# Design review: a minibinder for a bacterial cAMP-binding protein

The target was a bacterial cAMP-binding protein, or possibly one domain of it.

Target sequence: MHPIVDALARCALFKDFSPTGLEIVAAIAQERVVPQGASIFVENMVGDSLYVLADGYVRICLRDANGRDRALGVLGEGDHFGELSLLTPGATRVVSAIAETEARIVEIRQKDFARLQAKKPQACLKLILAIAAGFGRNLSENRETLRSLLLSAAFRSS

Its site combined a leucine-rich helical surface, bordered by charged side chains, with a neighbouring patch of strands and loops. The binder had 68 residues and lay across this site with two helices.

Starting binder: MSKKLKIEYFNRSSKRQYKVLKDSIDYADEYIKDDDDSKSLLKKLIQAFKDFKENFEEFEWFKKKIEK

Backbone model:
Amino acid sequence: MHPIVDALARCALFKDFSPTGLEIVAAIAQERVVPQGASIFVENMVGDSLYVLADGYVRICLRDANGRDRALGVLGEGDHFGELSLLTPGATRVVSAIAETEARIVEIRQKDFARLQAKKPQACLKLILAIAAGFGRNLSENRETLRSLLLSAAFRSS
Amino acid sequence: MSKKLKIEYFNRSSKRQYKVLKDSIDYADEYIKDDDDSKSLLKKLIQAFKDFKENFEEFEWFKKKIEK
């Protein structure tokens, strides 16, 4: 019984991982509790970690052109966030993640993931593939909305 | 969530998503072992990147048209 393994098992990124594969990833992960209202990370600040939400809710925000924070959505147990930074060391966050409630989060740091890639490349390739599928799905699901808005703006301009 | 906010999110993140996928394939290609399981995972990653790349390049093209 391992609380981190249980949290990873509920996350879609790890759906194809064996129990041994989950233990391999859990061995490089850290768990912590963040209080309601705390920032887990802030846009434009450097951050390198992937997070899995084990308990509670996390609000994803970005600052609009008028300087107001705008919610993209609220994540629940089993969701992941921050994965973009896991594979881009030194890059800044593109959104903020804020604890909507008290939240229990599992952190995978970029440096620990890089060390794991040398030792267990198959587990890391599985995770990279899962992240890639998520990027593709998100872009595909929003494709027609994005095209429609861009085409409408282009035609009004011309 | 507003449609403009979704566009802004993808404007901020999609180039980095592209770079992550491309760099991950380059790394996996250099590091992958010559066995069937490793080759199968690499093929799936390459296919996922090709699918993403097509949509991303189209998105970037339309975005560039608007910014003019």

The structures and outcomes were all computed, so effects on binding are plausible guesses rather than measurements. Each mutant carried one swap in the binder and was compared with the reference, meaning the best design up to that point.

1. Tyr9Lys replaced a ring in the binder's first helix that rested on the target's Leu72, Val94 and Val95. The mutant ranked far lower than the starting design. It could not be placed reliably on the target, so its contacts were unknown. A flexible, charged lysine was probably a poor substitute for a broad ring over this nonpolar patch.

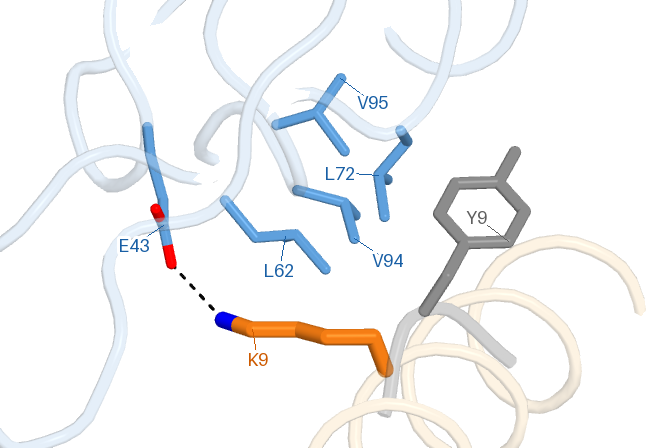
Binder swap Tyr9Lys, with the old side chain gray, the new one orange, and target Glu43, Leu62, Leu72, Val94 and Val95 blue. Each close-up shows one of several predicted models, with close polar atoms joined by dashes; only those that persist from model to model count as bonds in the text.

2. Arg12Ser shortened a first-helix residue that formed a salt bridge with target Glu43, lay against Leu62 and Val94, and hydrogen-bonded to the backbone of Arg63 and Val94. This design ranked lower, and its position on the target was uncertain. Serine may have been too short to reach across the gap.

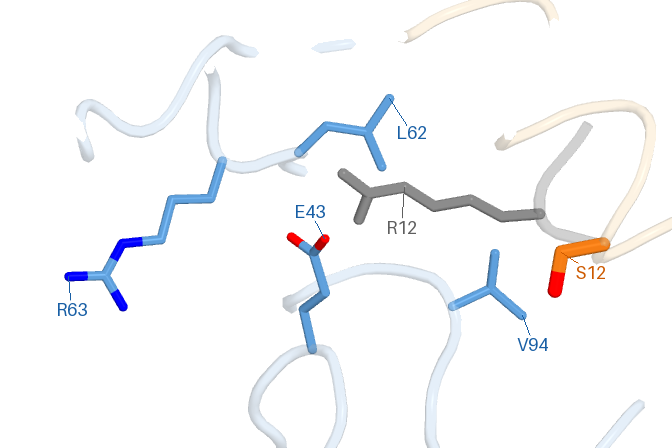
Binder swap Arg12Ser beside target Glu43, Leu62, Arg63 and Val94.

3. In the second helix, Phe52Met exchanged a ring touching target Leu139 for a flexible nonpolar chain. The result was a far lower rank, with no dependable model of the complex. Since both residues are hydrophobic, the ring's shape and rigidity probably mattered, either at the interface or within the binder's fold.

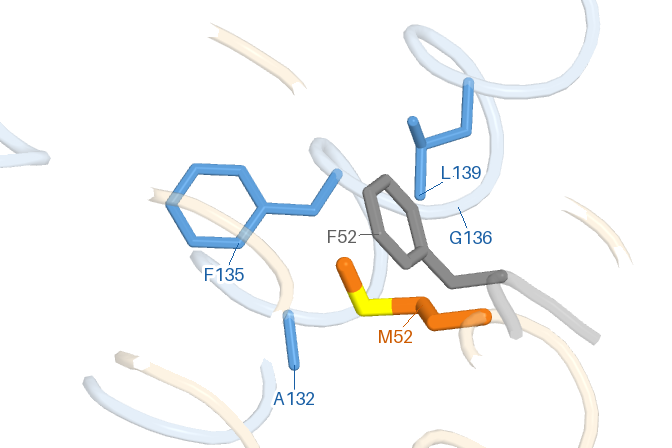
Binder swap Phe52Met with target Ala132, Phe135, Gly136 and Leu139.

4. Gln17Gly removed a first-helix side chain that leaned on target Phe135. The mutant came out below the reference, and its binding geometry was unresolved. Glycine offers no side chain to meet that ring and tends to loosen helices, either of which could have contributed.

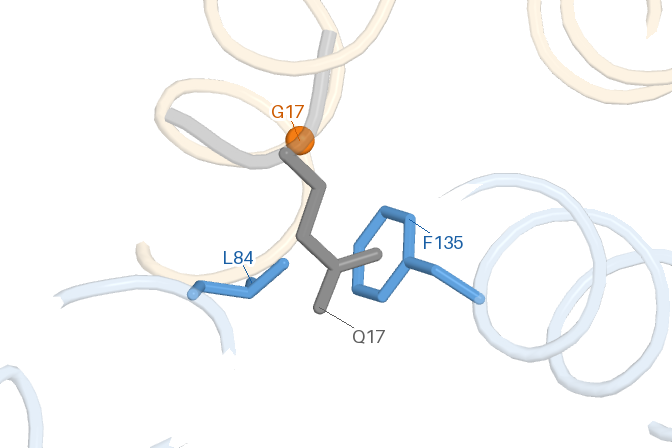
Binder swap Gln17Gly near target Leu84 and Phe135.

5. Ser13Leu enlarged a small first-helix residue lying against target Val94. It ranked lower. The leucine only grazed target Leu84, Val94 and Asn142. Although some contacts appeared elsewhere, binder Phe10 left target Leu139, and binder Arg12 lost its hydrogen bond to the target's Arg63 backbone. The added bulk may have nudged the helix without finding a pocket.

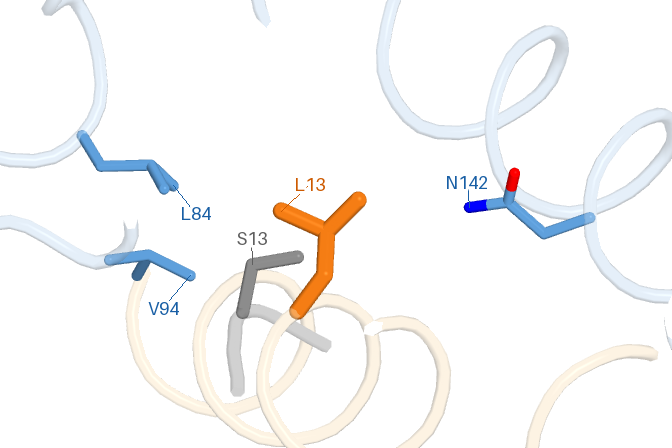
Binder swap Ser13Leu among target Leu84, Val94 and Asn142.

6. Lys44Asn altered a second-helix residue that had no consistent partner on the target. The rank was essentially unchanged, and the swap was not kept. The asparagine reached target Leu129, while binder Asn55 lost its packing against target Arg143, possibly an even trade.

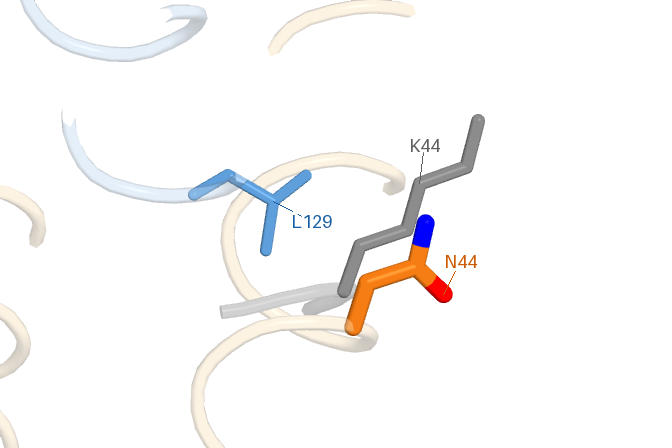
Binder swap Lys44Asn with target Leu129.

7. Leu5Phe put a ring early in the first helix, where leucine met target Leu62, Arg70 and Leu72. The mutant finished about level with the starting design, which remained the reference. Phenylalanine retained target Arg70 and Leu72 but not Leu62, suggesting that the larger side chain added no useful coverage.

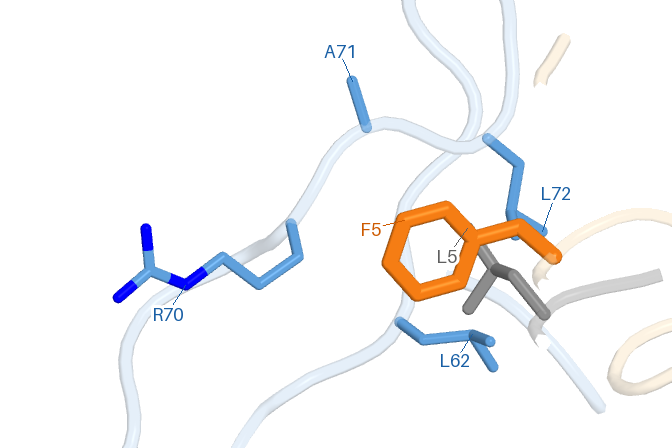
Binder swap Leu5Phe beside target Leu62, Arg70, Ala71 and Leu72.

8. Tyr27Trp changed a first-helix aromatic residue that only brushed target Gln117. This mutant ranked far higher and became the reference. Tryptophan settled against target Gln117, Pro121, Leu125 and Ile128, and binder Leu41 gained contact with target Gln122 and Leu125. The larger indole ring probably covered a hydrophobic patch that tyrosine had left exposed, anchoring this end of the binder.

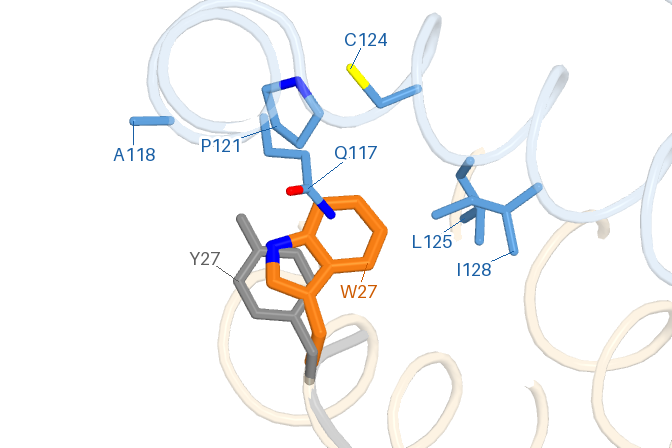
Binder swap Tyr27Trp with target Gln117, Ala118, Pro121, Cys124, Leu125 and Ile128.

9. With Trp27 in place, Gln17Leu made the first-helix residue against target Phe135 nonpolar. The rank fell far below the reference. Leucine still met that ring, but binder Leu5 lost target Leu72, and binder Arg12 lost target Leu62 and Arg63, while new hydrogen bonds formed elsewhere. Taken with the glycine result, this suggested that the position needed glutamine's polar tip as well as its length.

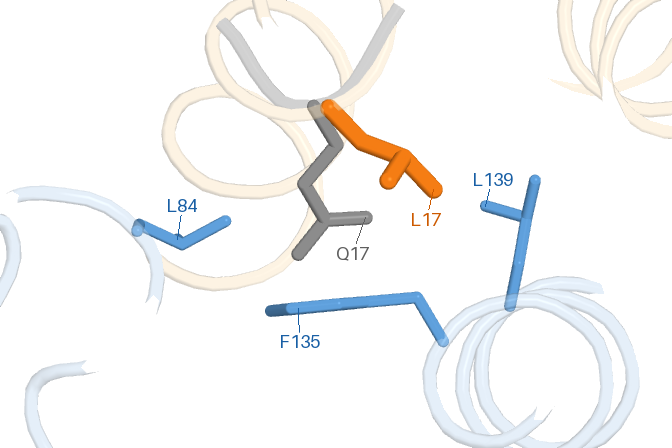
Binder swap Gln17Leu near target Leu84, Phe135 and Leu139.

10. Glu67Lys reversed a charge at the end of the second helix, where the glutamate made no lasting contact with the target. The ranking hardly moved, and the reference stood. Lysine found no regular partner either, so the position presumably lay outside the working interface.

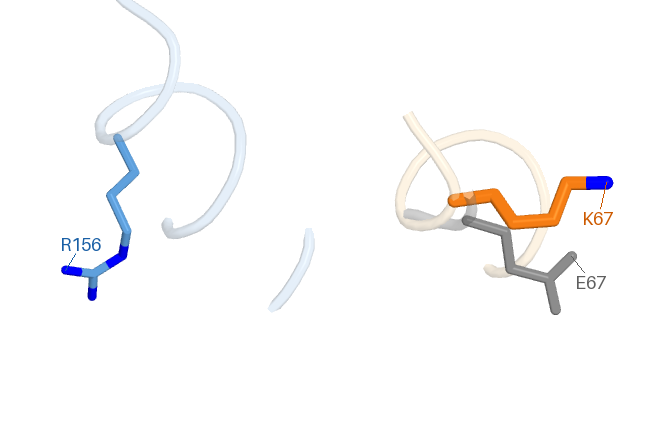
Binder swap Glu67Lys with target Arg156.

11. Arg12Gln neutralised the first-helix residue that paired with target Glu43, touched Leu62 and Val94, and hydrogen-bonded to the Arg63 backbone. It ranked about the same and was not carried forward. Glutamine only skimmed target Val94, while the binder's N-terminal contacts rearranged, including a new hydrogen bond from its Lys3 to target Ser152. The salt bridge thus seemed dispensable here. Glutamine's greater length might explain the contrast with serine, but so might the presence of binder Trp27.

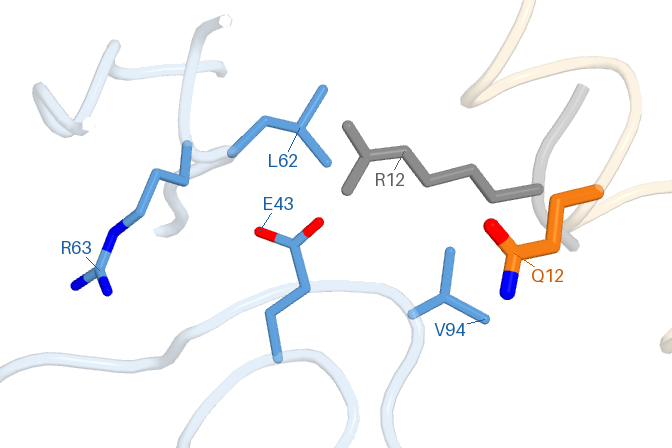
Binder swap Arg12Gln beside target Glu43, Leu62, Arg63 and Val94.

12. Leu41Glu introduced a charge in the second helix, where leucine touched target Gln122, Leu125 and Lys126. The design ranked higher and took over as the reference. Glutamate formed a salt bridge with target Lys126 and lay along Leu125 and Leu129. It likely suited this border because its carbon stem could meet the leucines while its carboxylate reached the lysine. Farther away, the backbone of binder Ile7 gained a hydrogen bond to target Asn142.

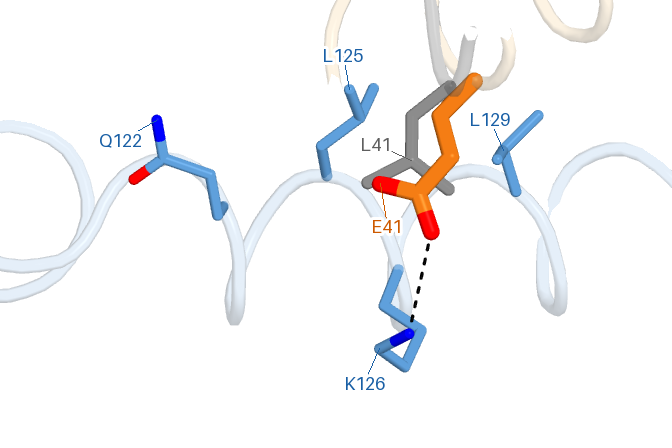
Binder swap Leu41Glu with target Gln122, Leu125, Lys126 and Leu129.

13. On the reference carrying Tyr27Trp/Leu41Glu, Lys6Ile replaced a first-helix residue in glancing contact with target Leu72 and Asn142. A far lower rank followed. Isoleucine lay against target Leu149, while binder Lys3, Leu5 and Ile7 lost their respective links to target Thr145, Leu72 and Asn142. The new hydrophobic contact may have drawn the start of the helix out of position.

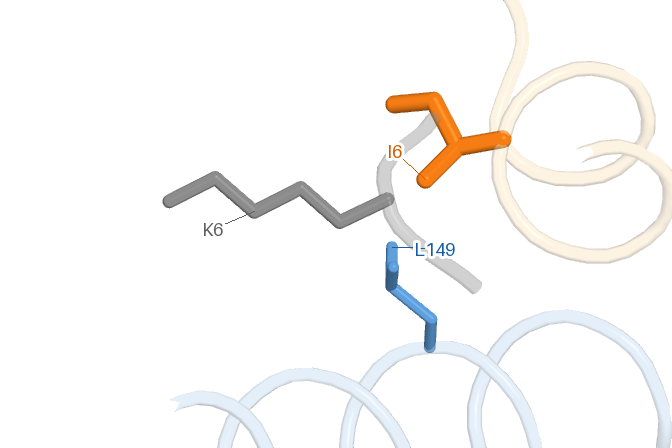
Binder swap Lys6Ile near target Leu149, with the old binder laid onto the new pose.

14. Met1Leu changed the binder's first residue, which sat in a loop and lightly touched target Arg70. The mutant placed lower than the reference. Leucine made no persistent contact with the target, and so small a difference did not explain the result.

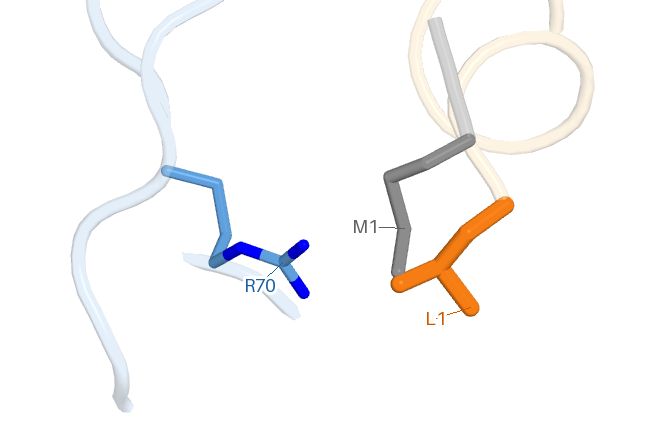
Binder swap Met1Leu with target Arg70.

15. Tyr9Gln substituted a neutral amide for the first-helix ring covering target Leu72, Val94 and Val95. It ranked far lower. Glutamine touched target Leu62 instead, and binder Leu5 slipped off target Arg70 and Leu72. Because lysine had also fared badly, loss of the ring's nonpolar surface was a likelier cause than charge alone.

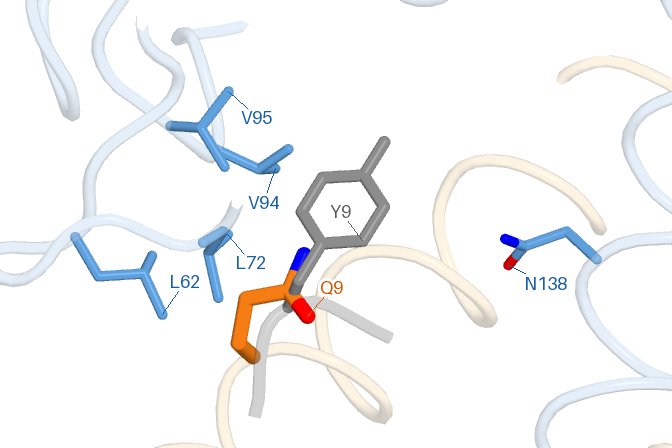
Binder swap Tyr9Gln among target Leu62, Leu72, Val94, Val95 and Asn138.

16. Phe52Tyr added a hydroxyl to the second-helix ring, which by then contacted target Phe135 and Leu139. The mutant ranked higher, and the swap was kept. Tyrosine held the same partners, and binder Gln17 gained a hydrogen bond to target Asn138. Unlike methionine, it preserved the aromatic shape. Its hydroxyl showed no bond to the target, so the benefit may have been indirect.

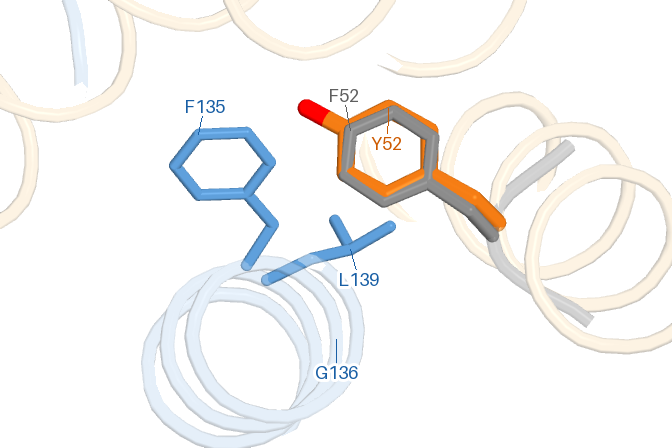
Binder swap Phe52Tyr beside target Phe135, Gly136 and Leu139.

The best design overall carried Tyr27Trp/Leu41Glu/Phe52Tyr. It ranked far higher than the starting binder, and its interface was predicted with confidence.

Final binder: MSKKLKIEYFNRSSKRQYKVLKDSIDWADEYIKDDDDSKSELKKLIQAFKDYKENFEEFEWFKKKIEK

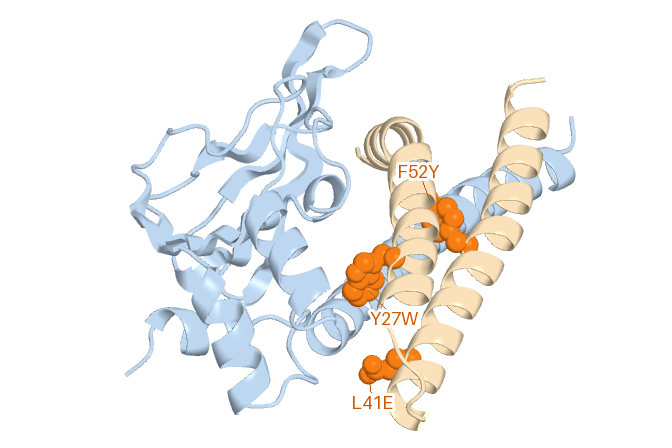
The final complex, with the target pale blue, the binder pale orange and the side chains changed by Tyr27Trp/Leu41Glu/Phe52Tyr as orange spheres.

The predictions favored aromatic side chains at three separate parts of the site. Binder Tyr9 covered target Leu72, Val94 and Val95. Binder Trp27, the largest gain, lay against target Gln117, Pro121, Cys124, Leu125 and Ile128. At binder position 52, facing target Phe135 and Leu139, tyrosine was preferred to phenylalanine, and phenylalanine to methionine.

Polar residues were favored where a side chain could both pack and find a partner for its tip. Binder Gln17 met target Phe135 and Asn138, while binder Glu41 combined leucine contacts with a salt bridge to target Lys126. Binder position 12 accepted a long polar residue, either arginine or, with Trp27 present, glutamine. The binder's Arg16, Phe59, Phe62 and Ile66 also lined the modelled interface, but their importance went untested.

The predictions argued against lysine or glutamine at binder position 9, serine at 12, glycine or leucine at 17, and methionine at 52. Leucine at 1 or 13 and isoleucine at 6 also ranked lower, and the swaps at 5, 44 and 67 made little difference. Added hydrophobic bulk improved predicted binding only at position 27, where an uncovered nonpolar patch appeared to lie within reach.